Student: What chemical problem does this site pose for a binder?

Tutor: The target is the STAS sulfate transporter/antisigma-factor antagonist from Leptonema illini, possibly just one domain of it. The site is mostly helical and mixes greasy side chains with polar groups. A binder has to cover the former while replacing the hydrogen bonds to water that the latter give up. All structures and binding effects here are computed, not measured.

Student: We begin with a nanobody, numbered sequentially along its chain, as is the target.

Target: MTDLFSVEIQNIAQRPVLRMAGELTAEGESRLTAAFESLIQASPEQVVFDFSEVKYINSGGISILLNLISRSRFEGKKILFAGLTRHLRKVVEIVGMDEFVQIVDRLD

Starting nanobody: QVQLVESGGGLVQAGGSLRLSCAVSGRTSSTAIMGWFRQAPGKEREFVATILWSTGVALYADSVKGRFTISRDTAKNMVFLQMNSLKIEDTALYYCAVAGEDSPTGGGLNGFFQYWGQGTQVTVSS

Computed backbone of the complex, before any changes:
């Protein structure tokens, strides 16, 4: 396990959460996709992406997210993004994700 | 270095259709995110549609859903915007843009989308 990007599935406040940490770039595609696929096998109504421990994201990371949220919308799942920085929130809006995900400040 | 040239704009009556093209030259990454944006006089530049270069996954602004289709041809290095059922409020200068390899998220629109074309004018008349 590298210390650059990690993802863990947790249940927080009865919501299934992809808790991410480190640097989300194209290198993280396999890990994030595998965690997402594992999480949706239980057919949850919601999928939460938690960015609170993510230190860096570039266009490669955004590409992974775009692909995953497109799949979730196609399968009828509600997507939440939590823990976004101000700058990442602006990029989410710039690329159109805010029309497909709900942005929340934090999970309790 | 990436260069973008838009074409296909013009004058069209409301209800009509146009197809915009964006020729991409230079090196593109498999992680590239392509987009169409527009700017009407006196307004800020706004998102129209984005597409992932590698997979073709597309997202659209609510104002254009069901009327516009973004697509790409990876063999020809081109991005397209098919615009149907055009409305007067679609009148704008339309820009093609690319967020290339390793574009950071901290630089706003121009930092993330590092490469822009000169724009092609679309004018919709009644």
């Amino acid at each position: 396990m590298t210390d650059l990007f990690s993802v863990e599935i947790q249940n927080i406040a009865q919501r299934p959460v992809l808790r991410m940490a480190g640097e989300l770039t194209a290198e993280g595609e396999s890990r994030l996709t595998a965690a997402f696929e594992s999480l949706i096998q239980a057919s949850p109504e919601q999928v939460v992406f938690d960015f609170s421990e993510v230190k860096y994201i570039n266009s490669g990371g955004i590409s992974i997210l775009l692909n995953l949220i497109s799949r979730s919308r196609f399968e009828g799942k509600k997507i939440l993004f939590a823990g976004l920085t101000r700058h990442l929130r602006k990029v989410v809006e710039i690329v159109g994700m805010d029309e497909f995900v709900q942005i929340v400040d934090r999970l309790d | 270095q990436v260069q973008l040239v838009e074409s296909g704009g013009g004058l069209v009556q409301a209800g009509g259709s146009l197809r915009l093209s964006c020729a991409v030259s230079g090196r593109t990454s498999s992680t590239a995110i392509m987009g169409w944006f527009r700017q009407a006089p006196g307004k800020e530049r706004e998102f129209v549609a984005t597409i992932l270069w590698s997979t073709g996954v597309a997202l659209y602004a609510d104002s254009v859903k069901g009327r516009f289709t973004i697509s790409r041809d990876t063999a020809k290095n081109m991005v397209f915007l098919q615009m149907n059922s055009l409305k007067i409020e679609d009148t704008a200068l339309y820009y093609c843009a690319v967020a290339g390899e390793d574009s950071p998220t901290g630089g706003g629109l121009n930092g993330f989308f590092q490469y822009w074309g000169q724009g092609t004018q679309v004018t919709v008349s009644s």

What does Leu59Met do in the nanobody's CDR2 loop?

Tutor: It outperforms the start in silico and becomes the current lead. Leucine rests against the target's Leu66, Met97 and Phe100. Methionine keeps Leu66 and Phe100 but leaves Met97, and the nanobody's Lys65 loses Phe100. An unbranched, flexible chain may settle more comfortably on this greasy patch, though the contacts alone don't explain the gain.

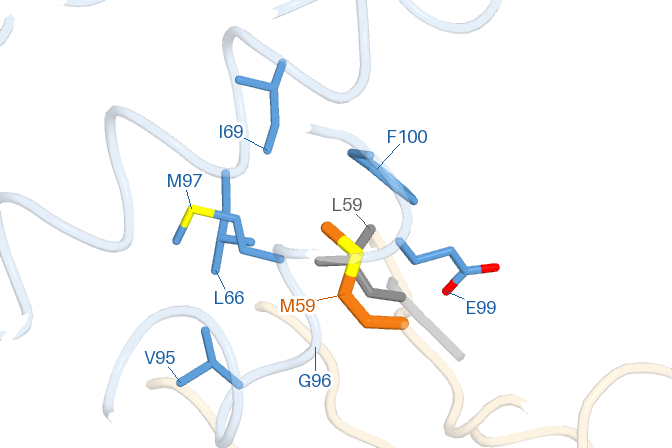
Leu59Met near target Leu66, Met97 and Phe100, with the old side chain gray, the new one orange and target residues blue. In every panel, a dashed line is a polar contact in that particular model; the discussion ignores those that don't recur across predictions.

Student: And Leu52Phe, in the same loop?

Tutor: Predicted affinity decreases sharply. Leucine lies along a target helix, touching Ser63, Leu66 and Asn67, whereas phenylalanine yields no reliable docking. Both are hydrophobic, so I infer that leucine's shape matters here.

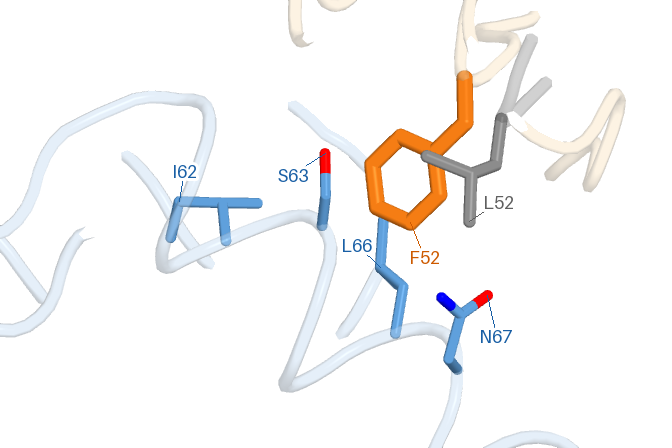
Leu52Phe beside target Ser63, Leu66 and Asn67.

Student: What about Thr105Phe in CDR3?

Tutor: It comes out far behind in the prediction. Threonine hydrogen-bonds to the backbone of target Ile57 through both its side chain and its main chain, and nestles among Ile57, Asn58, Ile62, Leu88 and Val91. With phenylalanine the complex is uncertain, probably because the recess cannot hold a ring.

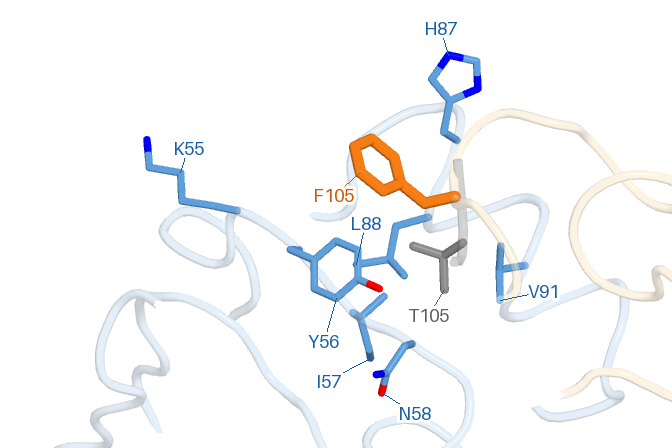
Thr105Phe among target Ile57, Asn58, Leu88 and Val91.

Student: And Thr105Gly?

Tutor: That is predicted to be harmless, though no improvement, so threonine stays. Glycine retains only the main-chain bond to target Ile57, while the nanobody's Ile33 and Leu52 lose target Leu66 and Asn67, respectively. Apparently this recess tolerates being empty better than being overfilled.

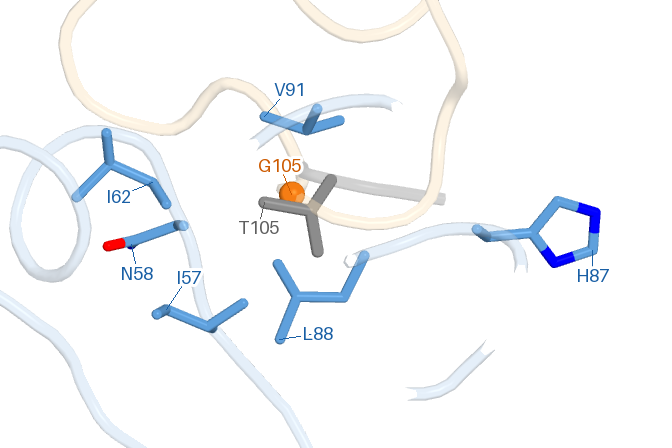
Thr105Gly near target Ile57, Ile62, Leu88 and Val91.

Student: How does Phe112Asn fare, further along CDR3?

Tutor: It underperforms badly in silico. The ring spans the target's Ser59, Ile62, Val91, Ile94 and Val95, a largely nonpolar surface. Asparagine leaves the binding mode unresolved; a small polar amide is presumably a poor cover for those side chains.

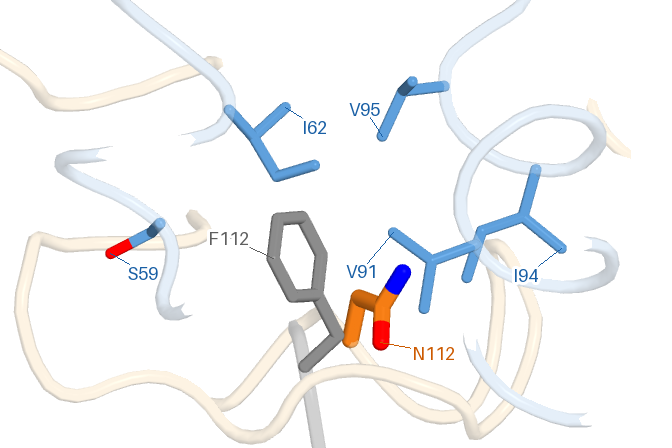
Phe112Asn laid onto the earlier design's pose, with target Ile62, Val91, Ile94 and Val95.

Student: What happens with Ser103Tyr, also in CDR3?

Tutor: It is predicted to be very harmful. Serine's backbone hydrogen-bonds to target Ser59, including that residue's main chain. Tyrosine gives this up and leans on target Asn58, and the nanobody's Thr105 loses target Ile62. The change seems to disturb how the loop sits.

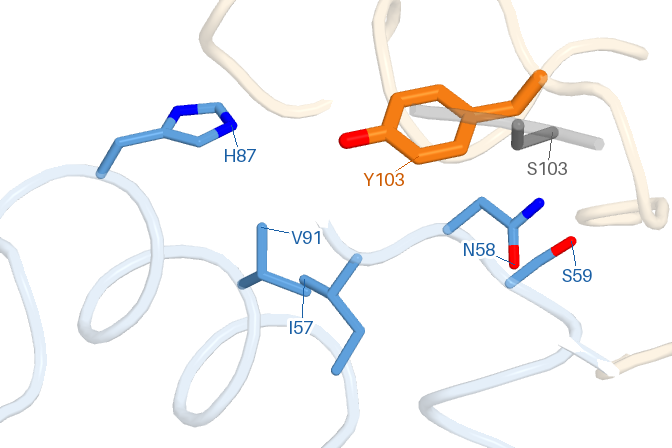
Ser103Tyr beside target Asn58 and Ser59.

Student: And Ser103Asp?

Tutor: It comes out behind in the prediction, though less severely. Aspartate also loses the bonds to target Ser59 and only grazes Tyr56 and Asn58. Elsewhere, the nanobody's Asp102 loses its hydrogen bond to target Asn58, Leu52 loses Asn67, and Thr105 loses Ile62. Again, the loop may be displaced.

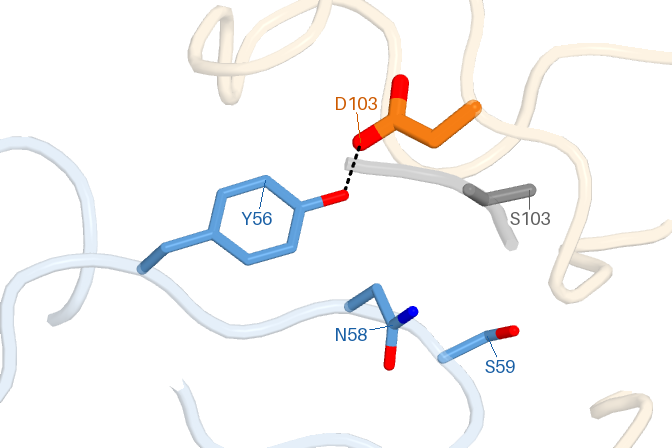
Ser103Asp near target Tyr56, Asn58 and Ser59.

Student: Does Val57Ala in CDR2 make a difference?

Tutor: Predicted affinity is essentially unchanged, and valine stays. It only brushes target Leu66 and Ser70, and alanine still brushes Ser70. There seems to be little buried surface to lose.

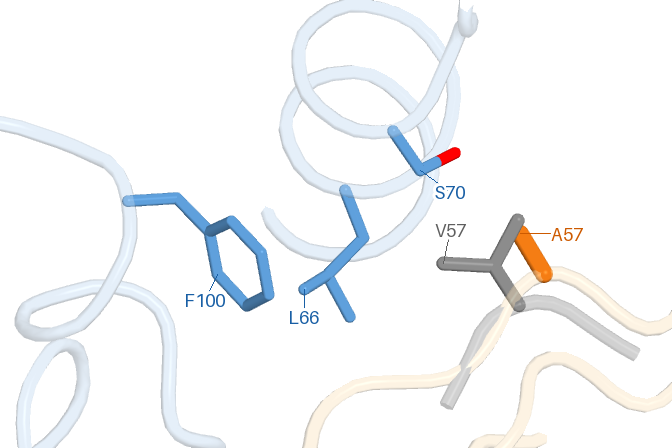
Val57Ala near target Leu66 and Ser70.

Student: What about Thr50Phe, at the start of CDR2?

Tutor: This design falls far behind in the prediction. Threonine touches target Val95 and hydrogen-bonds to its backbone, while phenylalanine gives no trustworthy arrangement. The ring removes the hydroxyl and adds bulk, and either could be responsible.

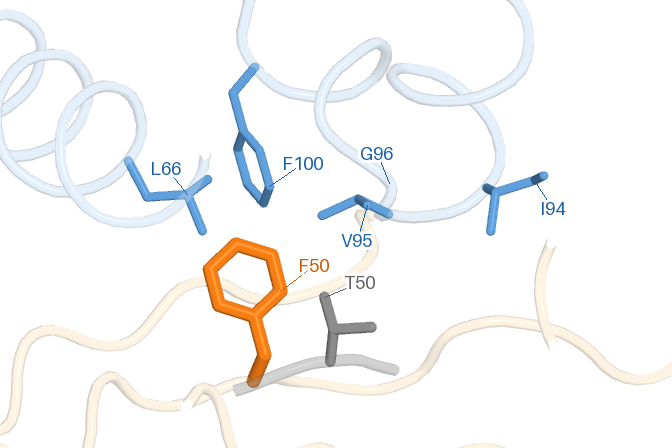
Thr50Phe near target Ile94, Val95 and Gly96.

Student: And Glu101Ile in CDR3?

Tutor: Predicted affinity increases, making this the current lead, with Met59 retained. Glutamate bonds to target Ser59 through its backbone. Isoleucine keeps that, adds a main-chain hydrogen bond with target Gly60, and packs against it. Glycine has no side chain, so a nonpolar group can plausibly lie close over the helix there. The gain comes even though the nanobody's Thr31 loses target Gly60 and Ser63, and Ile33 loses Ile62.

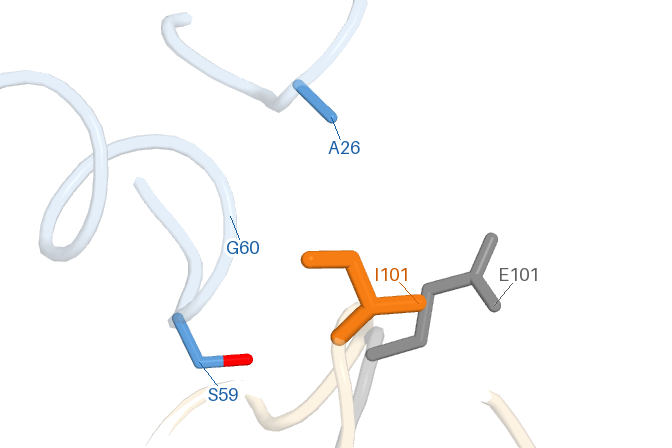
Glu101Ile beside target Ser59 and Gly60.

Student: How does Phe113Leu do in that loop?

Tutor: It underperforms the current lead by a wide margin in silico. Phenylalanine touches target Val95, and with leucine the docking becomes uncertain. So modest a contact hardly explains the loss; the ring may also support the nanobody's own loop.

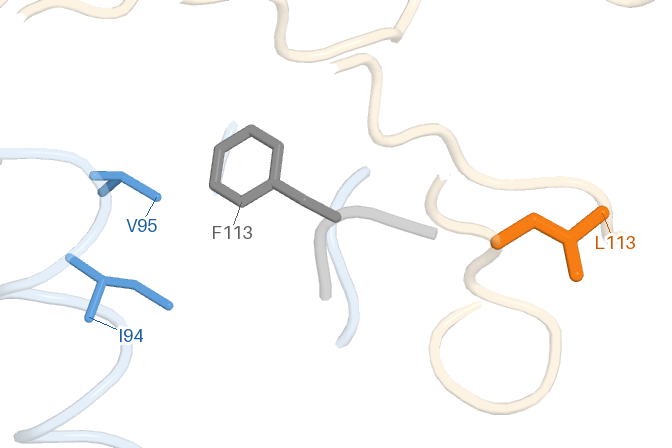
Phe113Leu laid onto the earlier design's pose, with target Ile94 and Val95.

Student: And Phe112Trp?

Tutor: Predicted affinity decreases steeply. In the current lead, phenylalanine fits against target Ser59, Ile62, Val91 and Val95, but tryptophan finds no convincing placement. Taken with asparagine, this suggests a space matched to phenylalanine in both size and chemistry.

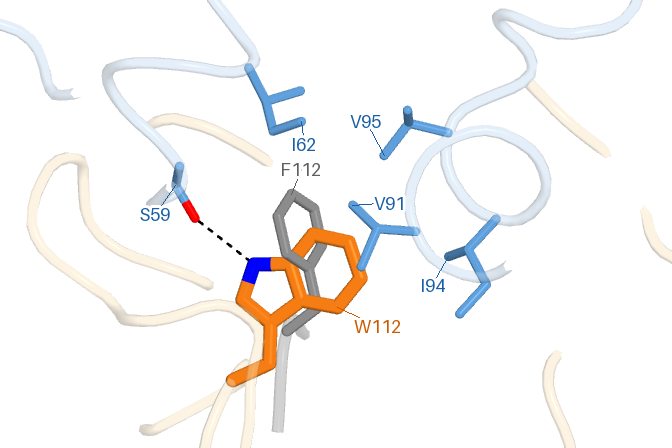
Phe112Trp among target Ser59, Ile62, Val91 and Val95.

Student: What does Leu52Lys do?

Tutor: It is predicted to be severely harmful. Leucine's packing on target Ser63, Leu66 and Asn67 gives way to an unresolved complex. None of those residues offers lysine an opposite charge. Together with the phenylalanine result, that points to a compact aliphatic side chain.

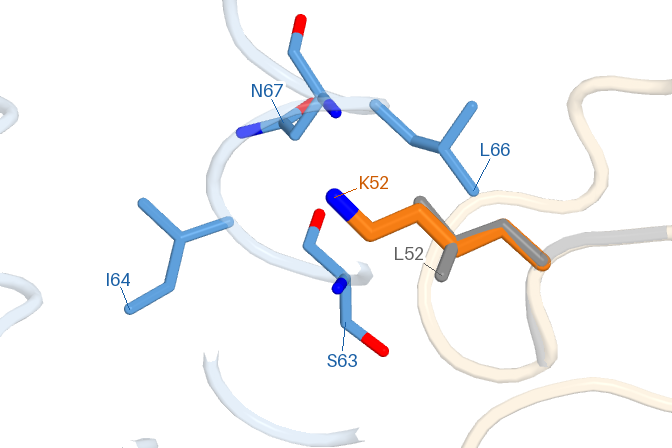
Leu52Lys laid onto the earlier design's pose, with target Ser63, Leu66 and Asn67.

Student: What about Gly100Ile + Phe113Ile, both in CDR3?

Tutor: The pair comes out well behind in the prediction. Gly100's backbone bonds to target Ser59 and Phe113 touches target Val95, but the changed design has no dependable pose. Isoleucine might crowd the loop at 100, or fail to replace the ring at 113, as leucine did. We cannot divide the blame.

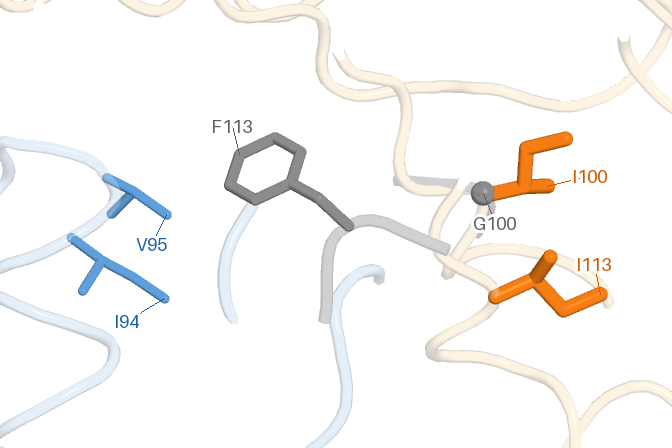
Gly100Ile + Phe113Ile laid onto the earlier design's pose, with target Ile94 and Val95.

Student: And Leu109Val, in the middle of CDR3?

Tutor: It finishes about level in silico, so leucine stays. Both touch target Ile94, and valine also meets Lys90. The nanobody's Ile33 and Phe37 gain target Ile62 and Ile94, respectively, but Ile101 stops packing on Gly60. Target Glu99 loses the nanobody's Tyr60 and Lys65, and the like-charged Asp62 comes near it. These shifts may roughly cancel.

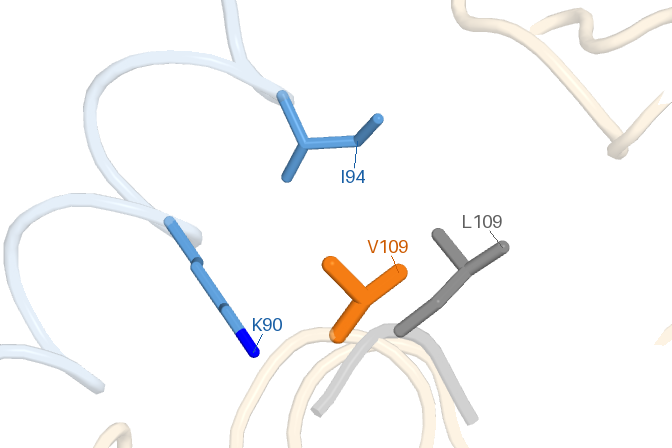
Leu109Val beside target Lys90 and Ile94.

Student: How does Thr50Ser + Gly106Asn fare, in CDR2 and CDR3?

Tutor: Together they are predicted to be helpful, and both join the current lead. Serine keeps the hydrogen bond to target Val95's backbone but gives up threonine's packing there. Gly106 only skims target His87, whereas asparagine rests against it and bonds to it through its own backbone. Meanwhile, the nanobody's Thr105 loses its main-chain bond with target Ile57. The His87 contact is a plausible benefit, but neither change is tested alone.

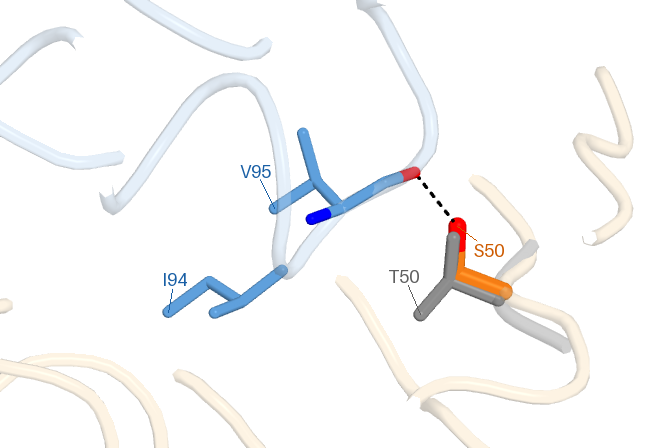
Thr50Ser beside target Ile94 and Val95.

Student: And Ser103Gly?

Tutor: It strongly underperforms in silico. Glycine keeps serine's backbone bonds to target Ser59, so the contacts don't explain it. Perhaps serine holds the loop in shape, which a flexible glycine or a larger residue cannot do.

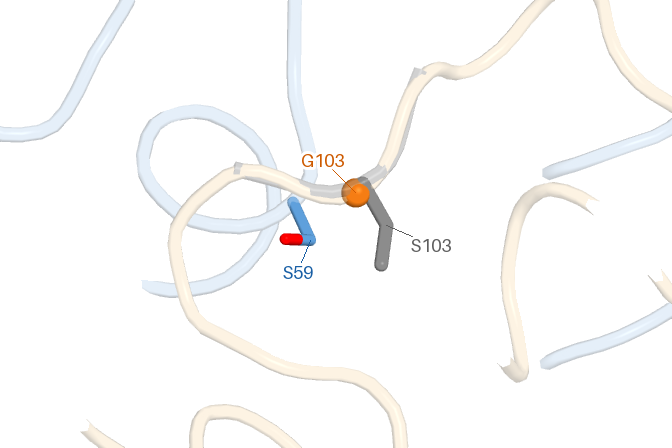
Ser103Gly beside target Ser59.

Student: Which design is best overall?

Tutor: The one carrying Thr50Ser + Leu59Met + Glu101Ile + Gly106Asn. It comes out far ahead of the start in the prediction, with a confidently modelled interface.

Final nanobody: QVQLVESGGGLVQAGGSLRLSCAVSGRTSSTAIMGWFRQAPGKEREFVASILWSTGVAMYADSVKGRFTISRDTAKNMVFLQMNSLKIEDTALYYCAVAGIDSPTNGGLNGFFQYWGQGTQVTVSS

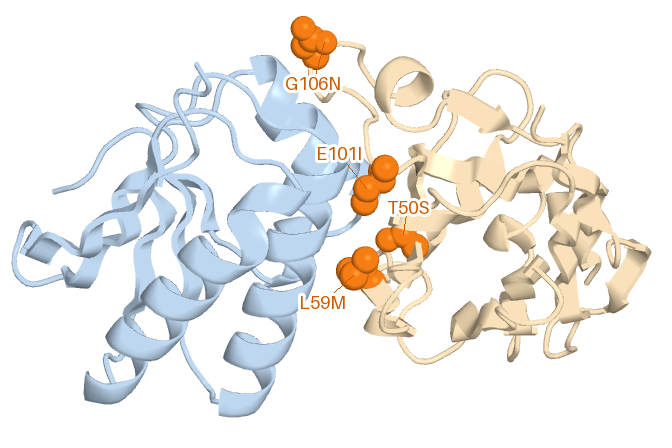
The whole final complex, with the target pale blue, the nanobody pale orange and side chains that differ from the start as orange spheres.

Student: So what does this target want from a binder?

Tutor: The predictions favor a closely fitted hydrophobic cover for the target's Ile62, Val91, Ile94 and Val95. Phenylalanines at nanobody positions 112 and 113 supply it, joined at Ile94 by Leu109 and the framework's Phe37 and Phe47. In CDR2, they favor leucine at 52 against target Ser63 and Asn67, methionine at 59 against Leu66 and Phe100, and a small hydroxyl-bearing residue at 50 for the backbone of Val95.

On the polar side, they favor CDR3 backbone bonds from positions 100 to 103 to target Ser59, with serine kept at 103 and isoleucine at 101 lying over Gly60. Asparagine at 106 reaches target His87, though it is supported only alongside Ser50. The final model also has a salt bridge between the nanobody's Lys65 and target Glu99, which no change tests directly.

Nanobody positions 57, 105 and 109 tolerate the smaller residues tried, without predicted gain. The predictions argue against aromatic rings at 50, 52 and 105, lysine at 52, and any of the tested replacements for Ser103, Phe112 or Phe113.